# Shaping a minibinder against LptC

The target is LptC from Flavobacteriia, a periplasmic protein of the lipopolysaccharide export machinery. Its binding site is formed by β-strands and neighbouring loops, with aromatic and aliphatic side chains lying among charged ones.

Target sequence, possibly a single domain: MNTVSNQPSSEVENLLLKHTDSGYLKATIRGPLMLDYSNDSYPFTEFPDGIKVEVYETNGDTTKKTTITADYAVIFSESDLVDLKGNVKIVGTDGSTFFGDQLYWDQKSRWIFTDQPFRTDLTNKSETSGDILDSNEKLTKALVRNSSDLYYIKPEDE

The binder has 63 residues and meets this site with two helices and the loop between them.

Starting binder: MTEKERQELLQELREWFAERVKSQENIMAYADKLPPGIVQKVRKLYGLFLEDYEEQMEKVRNQ

Predicted structure:
């Protein structure tokens, strides 16, 4: 553990990163400040002043998007695992929502999970709350624990 | 539930399991590049997922 204050290798104010694939915009990442710690033992980028991610599922239609926001984020550079903290919110294209204190996001496999308190409105049927979530990004294949309860959320053809 | 419906649900659960395993494998491939506390939490959550998955499989088999 390095006890000396680690300085970032770079800073970007008012970040906008765009990810394209085959000519289509697939995602954007925005934030007021991004700090890059590529020389750390566990290389990462940090978003200390908040992050907004938009993920576009329909080629050519950027109005159909999943929006993810949080007060703070760390993105681990080699794994692409994201640790989102503070007022974490997801709004899916189908109106599904997630609100929680913290969320891990595996970008490479498109999976999200947490062991911190959350609530969600999945499939527009009912509000669910819990303290364990394990789910795909779209919230269509999710397990939720709420103290003693286990819920399987049946996949929907949408 | 009909047997066809049961087999369809079992297949959906197996596909879900396969997707979750892929995430676990991806994260663990980089375990030496992640803080140990995060690795421990990811392993714990995977264990809970496995418990939940087996419980759901058993419920579907018994309907």
């Amino acid at each position: 553990m390095n006890t000396v204050s680690n300085q970032p290798s770079s800073e970007v104010e008012n970040l906008l990163l765009k990810h394209t694939d085959s000519g289509y915009l697939k995602a954007t990442i925005r934030g007021p400040l991004m700090l890059d710690y590529s020389n750390d033992s566990y290389p990462f980028t940090e978003f200390p002043d908040g992050i907004k991610v938009e993920v576009y599922e329909t080629n050519g239609d950027t109005t159909k998007k999943t929006t993810i926001t949080a007060d703070y984020a760390v993105i681990f550079s080699e794994s692409d695992l994201v640790d989102l903290k503070g007022n974490v919110k997801i709004v899916g294209t189908d109106g599904s929502t997630f609100f929680g204190d913290q969320l891990y996001w595996d970008q490479k496999s498109r999976w999200i999970f947490t062991d911190q308190p959350f609530r969600t409105d999945l499939t527009n049927k009912s509000e669910t709350s819990g303290d364990i979530l394990d789910s795909n990004e779209k919230l269509t294949k999710a397990l939720v624990r709420n103290s003693s309860d286990l819920y399987y959320i049946k996949p929907e053809d949408e | 539930m009909t047997e066809k419906e049961r087999q369809e649900l079992l297949q959906e659960l197996r596909e879900w399991f396969a997707e979750r395993v892929k995430s676990q494998e991806n994260i663990m491939a980089y375990a030496d590049k992640l803080p140990p506390g995060i690795v421990q939490k990811v392993r714990k959550l995977y264990g809970l997922f496995l418990e939940d998955y087996e419980e759901q499989m058993e419920k579907v088999r018994n309907q």

All structures and outcomes here are computed rather than measured, with each mutation's effect inferred from how a structure prediction rates the interface. Each design makes one mutation in the reference, the best binder so far, which is initially the starting sequence.

## Helix 1 and the target's strands

Q: What happens when binder Arg20, which lies against target Trp111 and Asp134 and forms a salt bridge with the latter, becomes Met?

A: The design ranks far worse, and the model cannot place it on the target reliably. Methionine is long and flexible but uncharged, so losing the pairing with the aspartate is a likely cause.

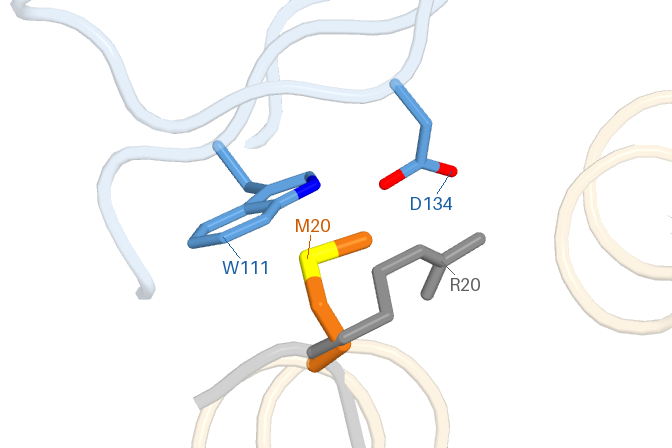
Arg20 to Met, overlaid on the reference pose, with the old side chain gray, the new one orange and target Trp111 and Asp134 blue. The close-ups each come from a single predicted structure, whose polar contacts are dashed; the description keeps to bonds found in a majority of the models.

Q: How does Arg20 to Ile fare beside the same target residues?

A: It is predicted to impair binding severely, and no dependable pose emerges. Isoleucine offers a nonpolar surface for target Trp111, but that probably cannot replace arginine's reach and charge.

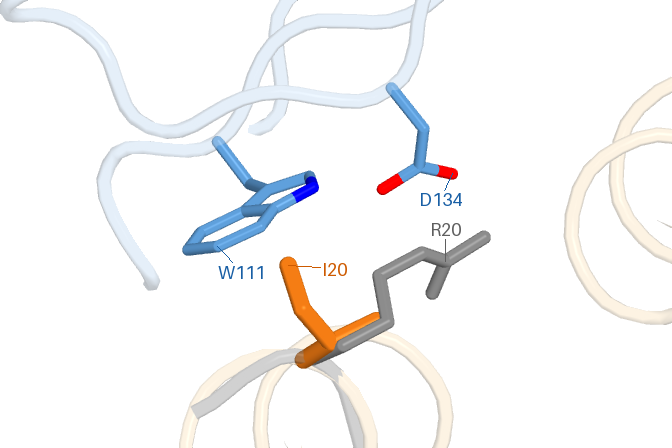
Arg20 to Ile, overlaid on the reference pose beside target Trp111 and Asp134.

Q: What about Arg20 to Gln, a polar replacement for the salt-bridging residue?

A: This too ranks far worse, with its placement uncertain. Glutamine can donate hydrogen bonds, so the result suggests that polarity alone is not enough opposite target Asp134.

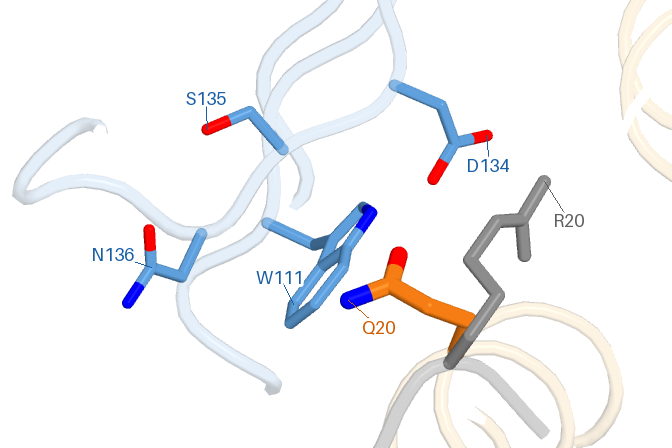
Arg20 to Gln, overlaid on the reference pose near target Trp111, Asp134, Ser135 and Asn136.

Q: Arg20 to Phe puts a ring where arginine meets target Trp111. What follows?

A: Predicted binding is greatly impaired, and the complex has no convincing arrangement. Aromatic rings can pack together well, but phenylalanine presumably leaves target Asp134 without a partner.

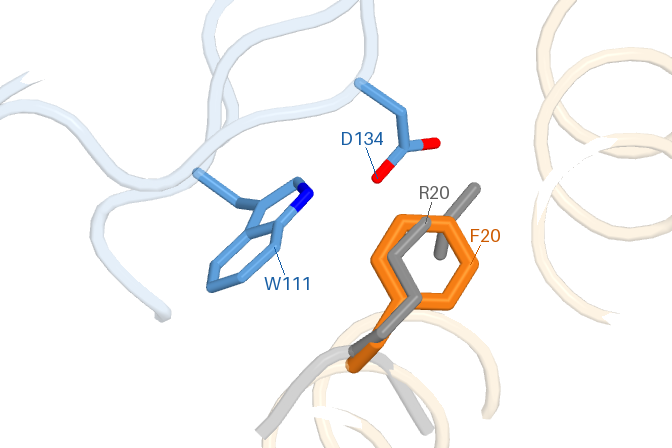
Arg20 to Phe, overlaid on the reference pose beside target Trp111 and Asp134.

Q: Binder Leu13 has no consistent contact with the target. What does Leu13 to Ile do?

A: The ranking is about the same, and leucine stays. Isoleucine makes no consistent contact either, so the interface probably feels little of the swap.

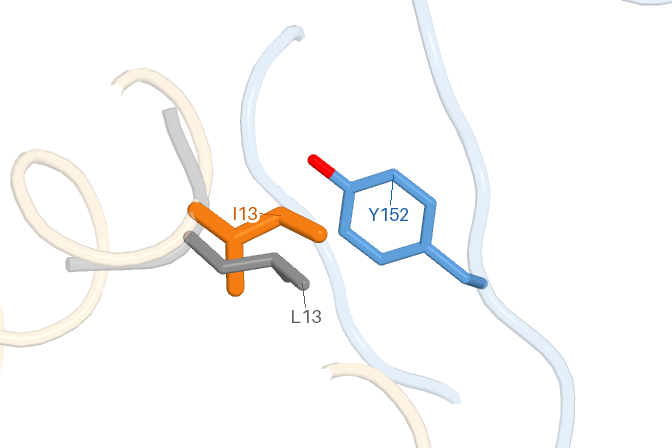
Leu13 to Ile, shown with target Tyr152.

Q: How does Arg20 to Pro affect the spot facing target Trp111 and Asp134?

A: It ranks worse. Proline touches target Trp111, but the bridge to Asp134 disappears, as does one from binder Glu51 to target Arg145, while binder Lys33 gains one to target Glu78. The missing charge again seems responsible. The contacts do not explain why proline, usually hard on helices, costs less than the earlier replacements.

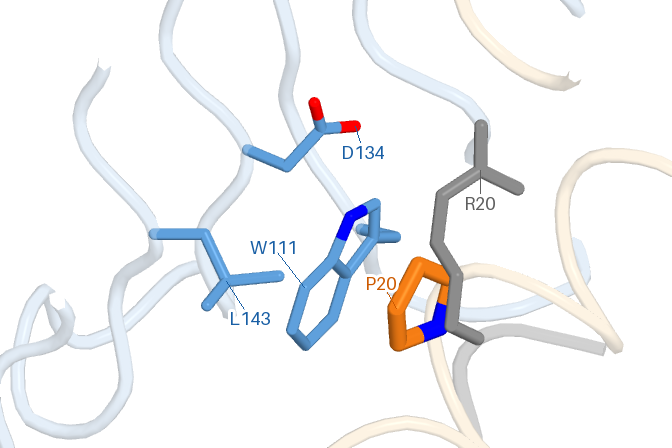
Arg20 to Pro, with target Trp111, Asp134 and Leu143.

Q: Binder Leu9 only grazes target Lys154. What comes of Leu9 to Ser?

A: Predicted binding is essentially unchanged, and the starting binder remains the reference. The small, polar serine has no regular partner on the target, and the original contact was probably too marginal to matter.

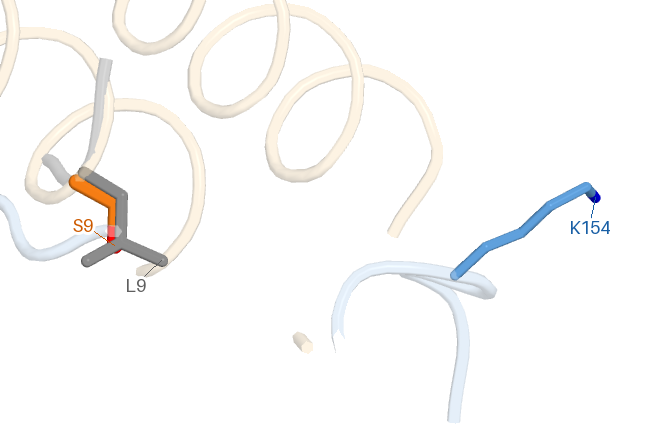
Leu9 to Ser, with target Lys154.

## The connecting loop and its flanks

Q: Binder Pro36, at the start of helix 2, rests on target Tyr42. What does Pro36 to Ile bring?

A: It is predicted to improve binding, and this design becomes the reference. Ile36 itself makes no lasting target contact. Farther away, binder Leu9 and Glu12 now meet target Tyr152, the glutamate with a hydrogen bond, while binder Glu19 loses its bridge to target Lys141. Removing proline's backbone constraint may let the helices settle differently.

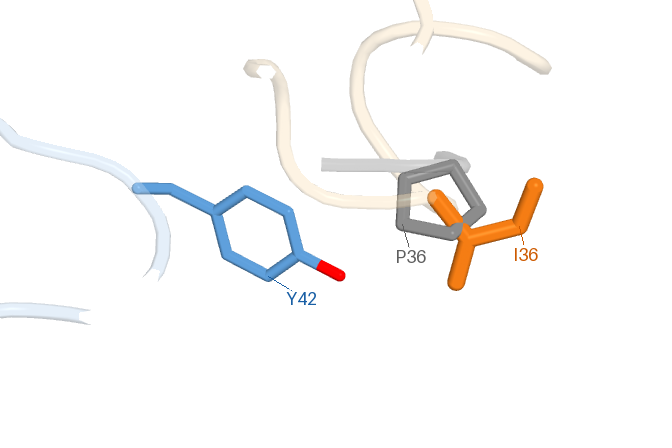
Pro36 to Ile, with target Tyr42.

Q: In the loop, binder Leu34 now leans on target Phe76. How does Leu34 to Met compare?

A: It ranks level with the reference and is not kept. Methionine reaches both Phe76 and Leu81 of the target, but this nonpolar patch seems equally well served by leucine.

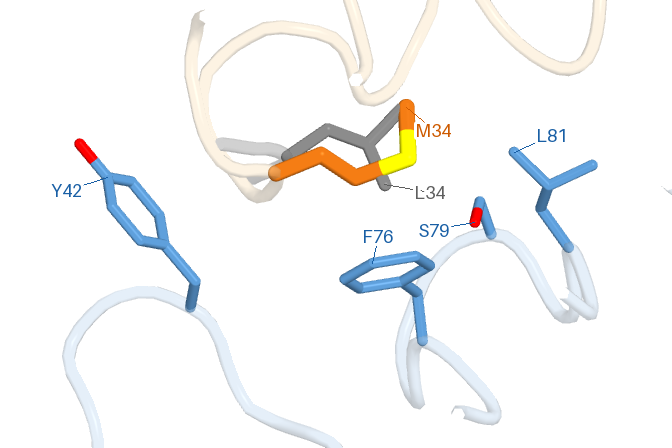
Leu34 to Met, among target Tyr42, Phe76, Ser79 and Leu81.

Q: Binder Tyr30 lies against target Glu78, Ser79 and Lys108. What changes with Tyr30 to His?

A: Predicted binding hardly moves, so tyrosine stays. Histidine still meets target Glu78 and Ser79 and hydrogen-bonds to the Glu78 backbone, but no longer reaches Lys108. The gain and loss may cancel.

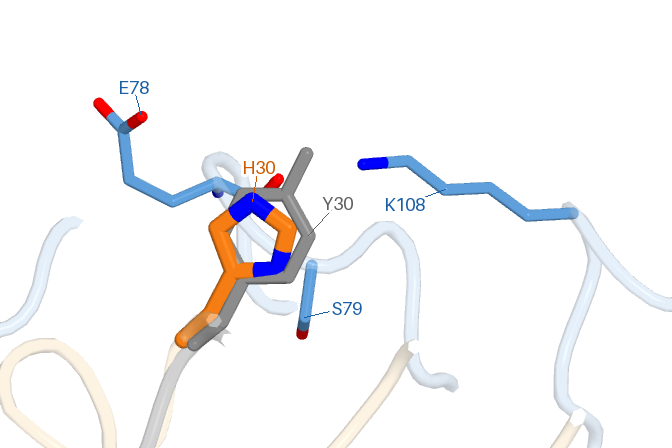
Tyr30 to His, with target Glu78, Ser79 and Lys108.

Q: Further back along helix 1, binder Lys22 just brushes target Ser109. What is the effect of Lys22 to Tyr?

A: The design ranks far worse. Tyrosine settles against target Ser109, while hydrogen bonds vanish from binder Asn26 to that serine and from binder Trp16 to the target Lys141 backbone. The ring may disturb its neighbours, although other contacts form and the size of the drop is not fully explained.

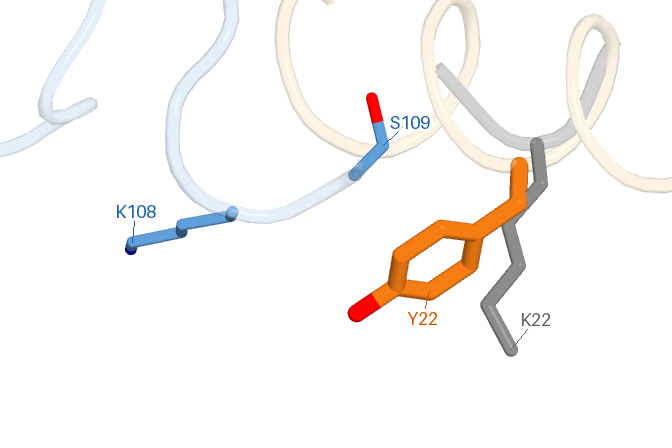
Lys22 to Tyr, beside target Lys108 and Ser109.

## The nonpolar patches and their charged neighbours

Q: On helix 2, binder Leu45 sits among target Tyr104, Phe113, Thr114 and Asp115. How does Leu45 to Phe fare?

A: The mutation is predicted to impair binding. The ring gives up target Tyr104 and extends to Ile132 and Asp134, and binder Asn26 loses its hydrogen bond to target Ser109. The extra bulk may shift the binder; touching more residues need not mean fitting better.

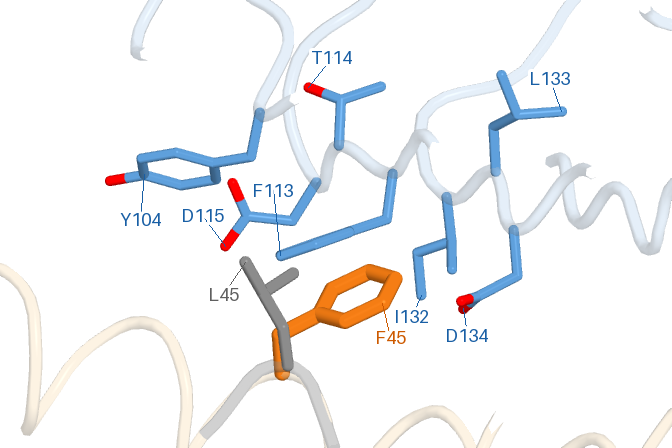
Leu45 to Phe, with target Tyr104, Phe113, Thr114, Asp115, Ile132 and Asp134.

Q: Binder Phe49 touches target Asp134. What does the added hydroxyl of Phe49 to Tyr do?

A: The ranking is much the same, and phenylalanine is retained. Tyrosine only skims the aspartate, while binder Arg20 gains packing against target Phe113 and Asp134. With other contacts lost elsewhere, the rearrangements appear to balance.

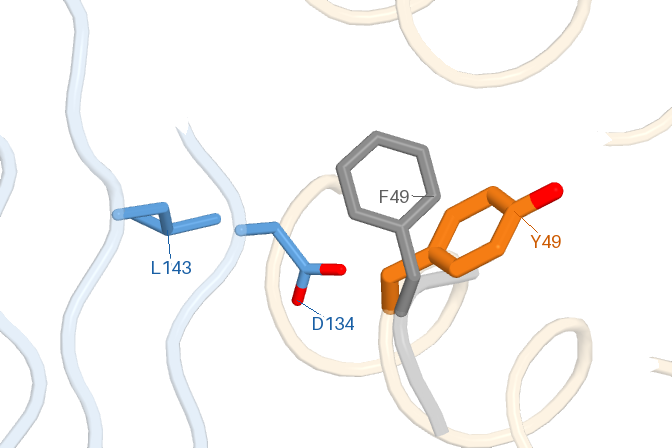
Phe49 to Tyr, near target Asp134 and Leu143.

Q: Binder Trp16 nestles among target Trp111, Asp134, Lys141, Ala142, Leu143 and Tyr152, and hydrogen-bonds to the Lys141 backbone. What happens with Trp16 to Phe?

A: It ranks better and becomes the reference, carrying Ile36 along. Phenylalanine keeps the same neighbours without the hydrogen bond. Binder Phe49 and Asp52 now reach target Leu143, and binder Glu19 regains its bridge to target Lys141. The smaller ring plausibly lets both helices sit more snugly.

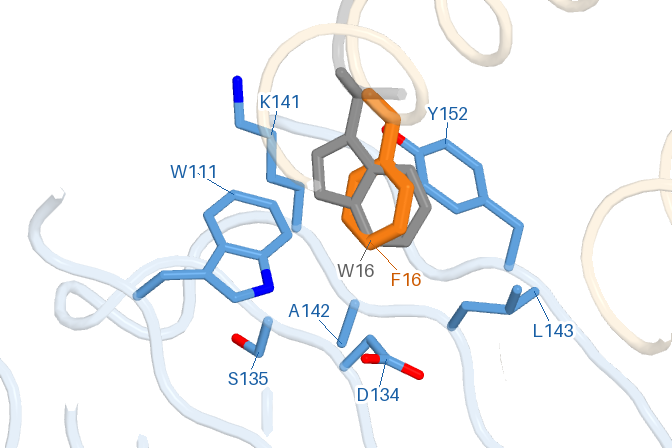
Trp16 to Phe, among target Trp111, Asp134, Lys141, Ala142, Leu143 and Tyr152.

Q: How does Leu45 to Ile suit the patch of target Tyr104, Phe113, Thr114 and Asp115 that leucine covers?

A: No clear change in binding is predicted, and leucine stays. Isoleucine meets the same residues, suggesting that the exact branching of an aliphatic side chain matters little here.

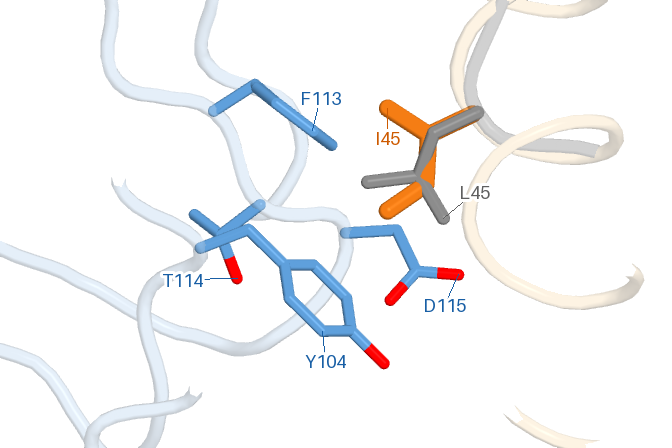
Leu45 to Ile, with target Tyr104, Phe113, Thr114 and Asp115.

Q: Binder Leu48 contacts target Ile132. What results when Leu48 to Lys introduces a charge?

A: The design ranks alongside the reference and is not adopted. Lysine maintains the Ile132 contact and forms a salt bridge with target Asp115, but binder Lys44 loses its own bridge to that aspartate. One pairing apparently just replaces another.

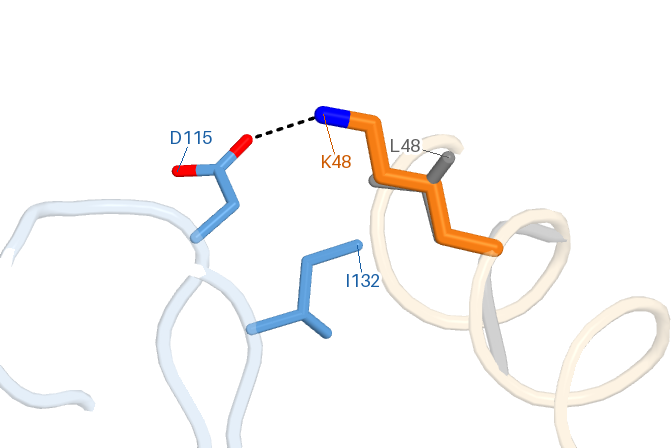
Leu48 to Lys, with target Asp115 and Ile132.

Q: What does Leu34 to Trp do where the binder's loop meets target Phe76?

A: Predicted binding is impaired. Tryptophan spreads across target Phe76, Ser79 and Leu81, but binder Pro35 comes away from target Phe76 and binder Val42 from target Phe113. Since methionine is tolerated here, the large, rigid ring may be propping its neighbours off the surface.

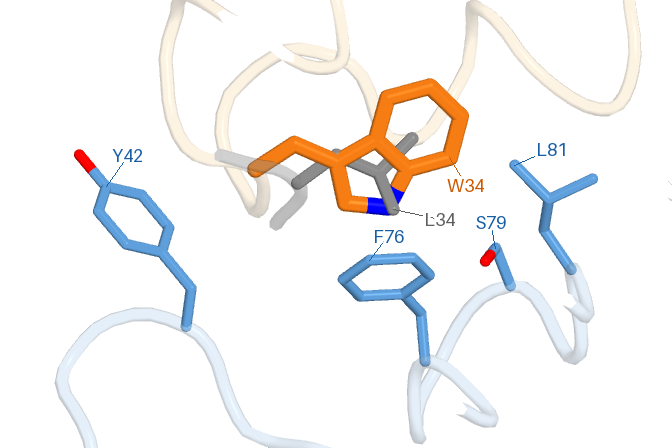
Leu34 to Trp, among target Tyr42, Phe76, Ser79 and Leu81.

Q: Leu45 to Val shortens the side chain facing target Tyr104, Phe113, Thr114 and Asp115. How does it rank?

A: About the same, leaving the reference as it is. Valine holds on to target Phe113 and Asp115 only, and binder Arg20 picks up a contact with Phe113. This position seems to accept a smaller aliphatic group more readily than a larger aromatic one.

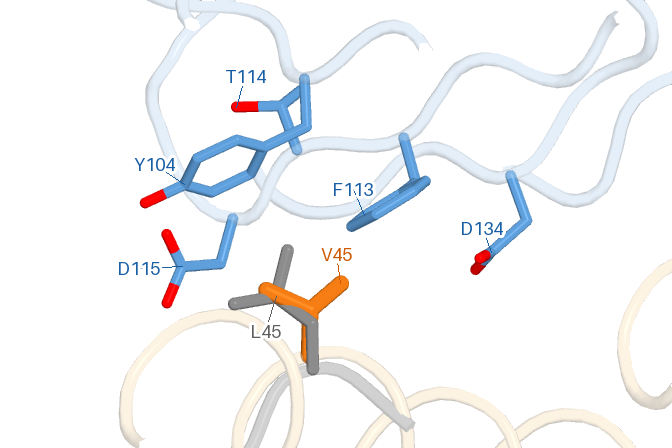
Leu45 to Val, with target Tyr104, Phe113, Thr114, Asp115 and Asp134.

Q: Binder Arg20 still lies on target Trp111 and pairs with Asp134. What about Arg20 to His?

A: A large impairment of binding is predicted, with no trustworthy pose, so arginine stays. Histidine is shorter and mostly uncharged at neutral pH, and probably cannot reproduce the salt bridge.

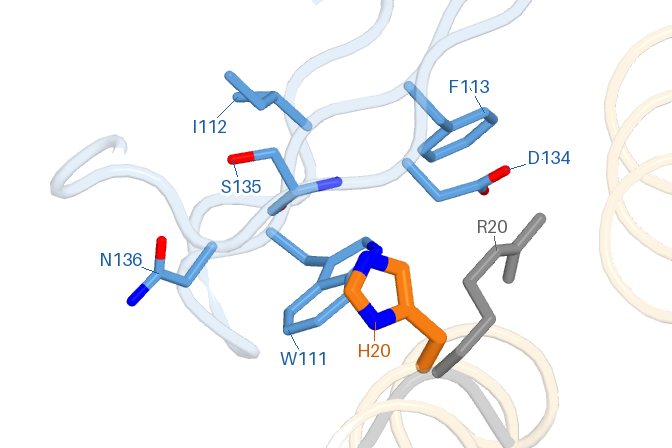
Arg20 to His, overlaid on the reference pose near target Trp111, Phe113 and Asp134.

## The whole interface

The best design combines Pro36 to Ile with Trp16 to Phe. It ranks far better than the starting binder, and its interface is predicted with confidence.

Final binder: MTEKERQELLQELREFFAERVKSQENIMAYADKLPIGIVQKVRKLYGLFLEDYEEQMEKVRNQ

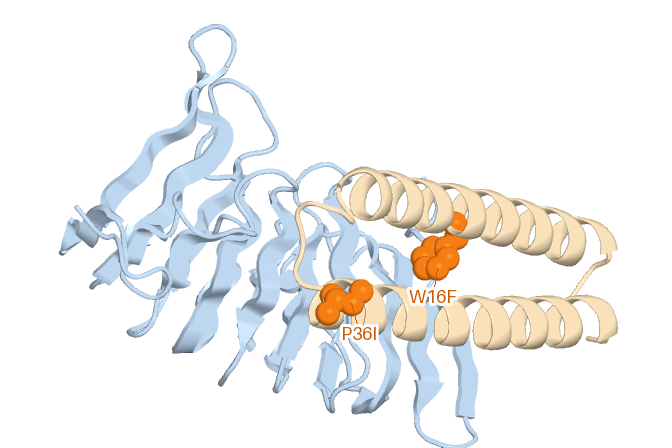
The final complex, with the target pale blue, the binder pale orange and the side chains from Trp16 to Phe and Pro36 to Ile as orange spheres.

On helix 1, the predictions most clearly favor arginine at binder position 20, long enough to lie on target Trp111 and charged to pair with Asp134. Every replacement tried ranks worse, most by a wide margin. At position 16 they prefer phenylalanine to tryptophan for the pocket lined by target Trp111, Leu143 and Tyr152, even at the cost of a hydrogen bond.

In the loop and helix 2, they favor moderately sized, nonaromatic hydrophobic side chains: Leu or Met at binder position 34 against target Phe76, and Leu, Ile or Val at 45 against target Phe113. Isoleucine is preferred to proline at 36, apparently for indirect reasons. Around these contacts, the modelled binder pairs Glu19 with target Lys141, Lys33 with target Glu78, Lys44 with target Asp115, and Asp52 and Glu55 with target Arg145, though no design mutates these residues.

Binder positions 9, 13, 30, 48 and 49 each tolerate the one alternative tried. The predictions argue against giving up Arg20, and against adding the bulky rings of tyrosine at 22, tryptophan at 34 or phenylalanine at 45.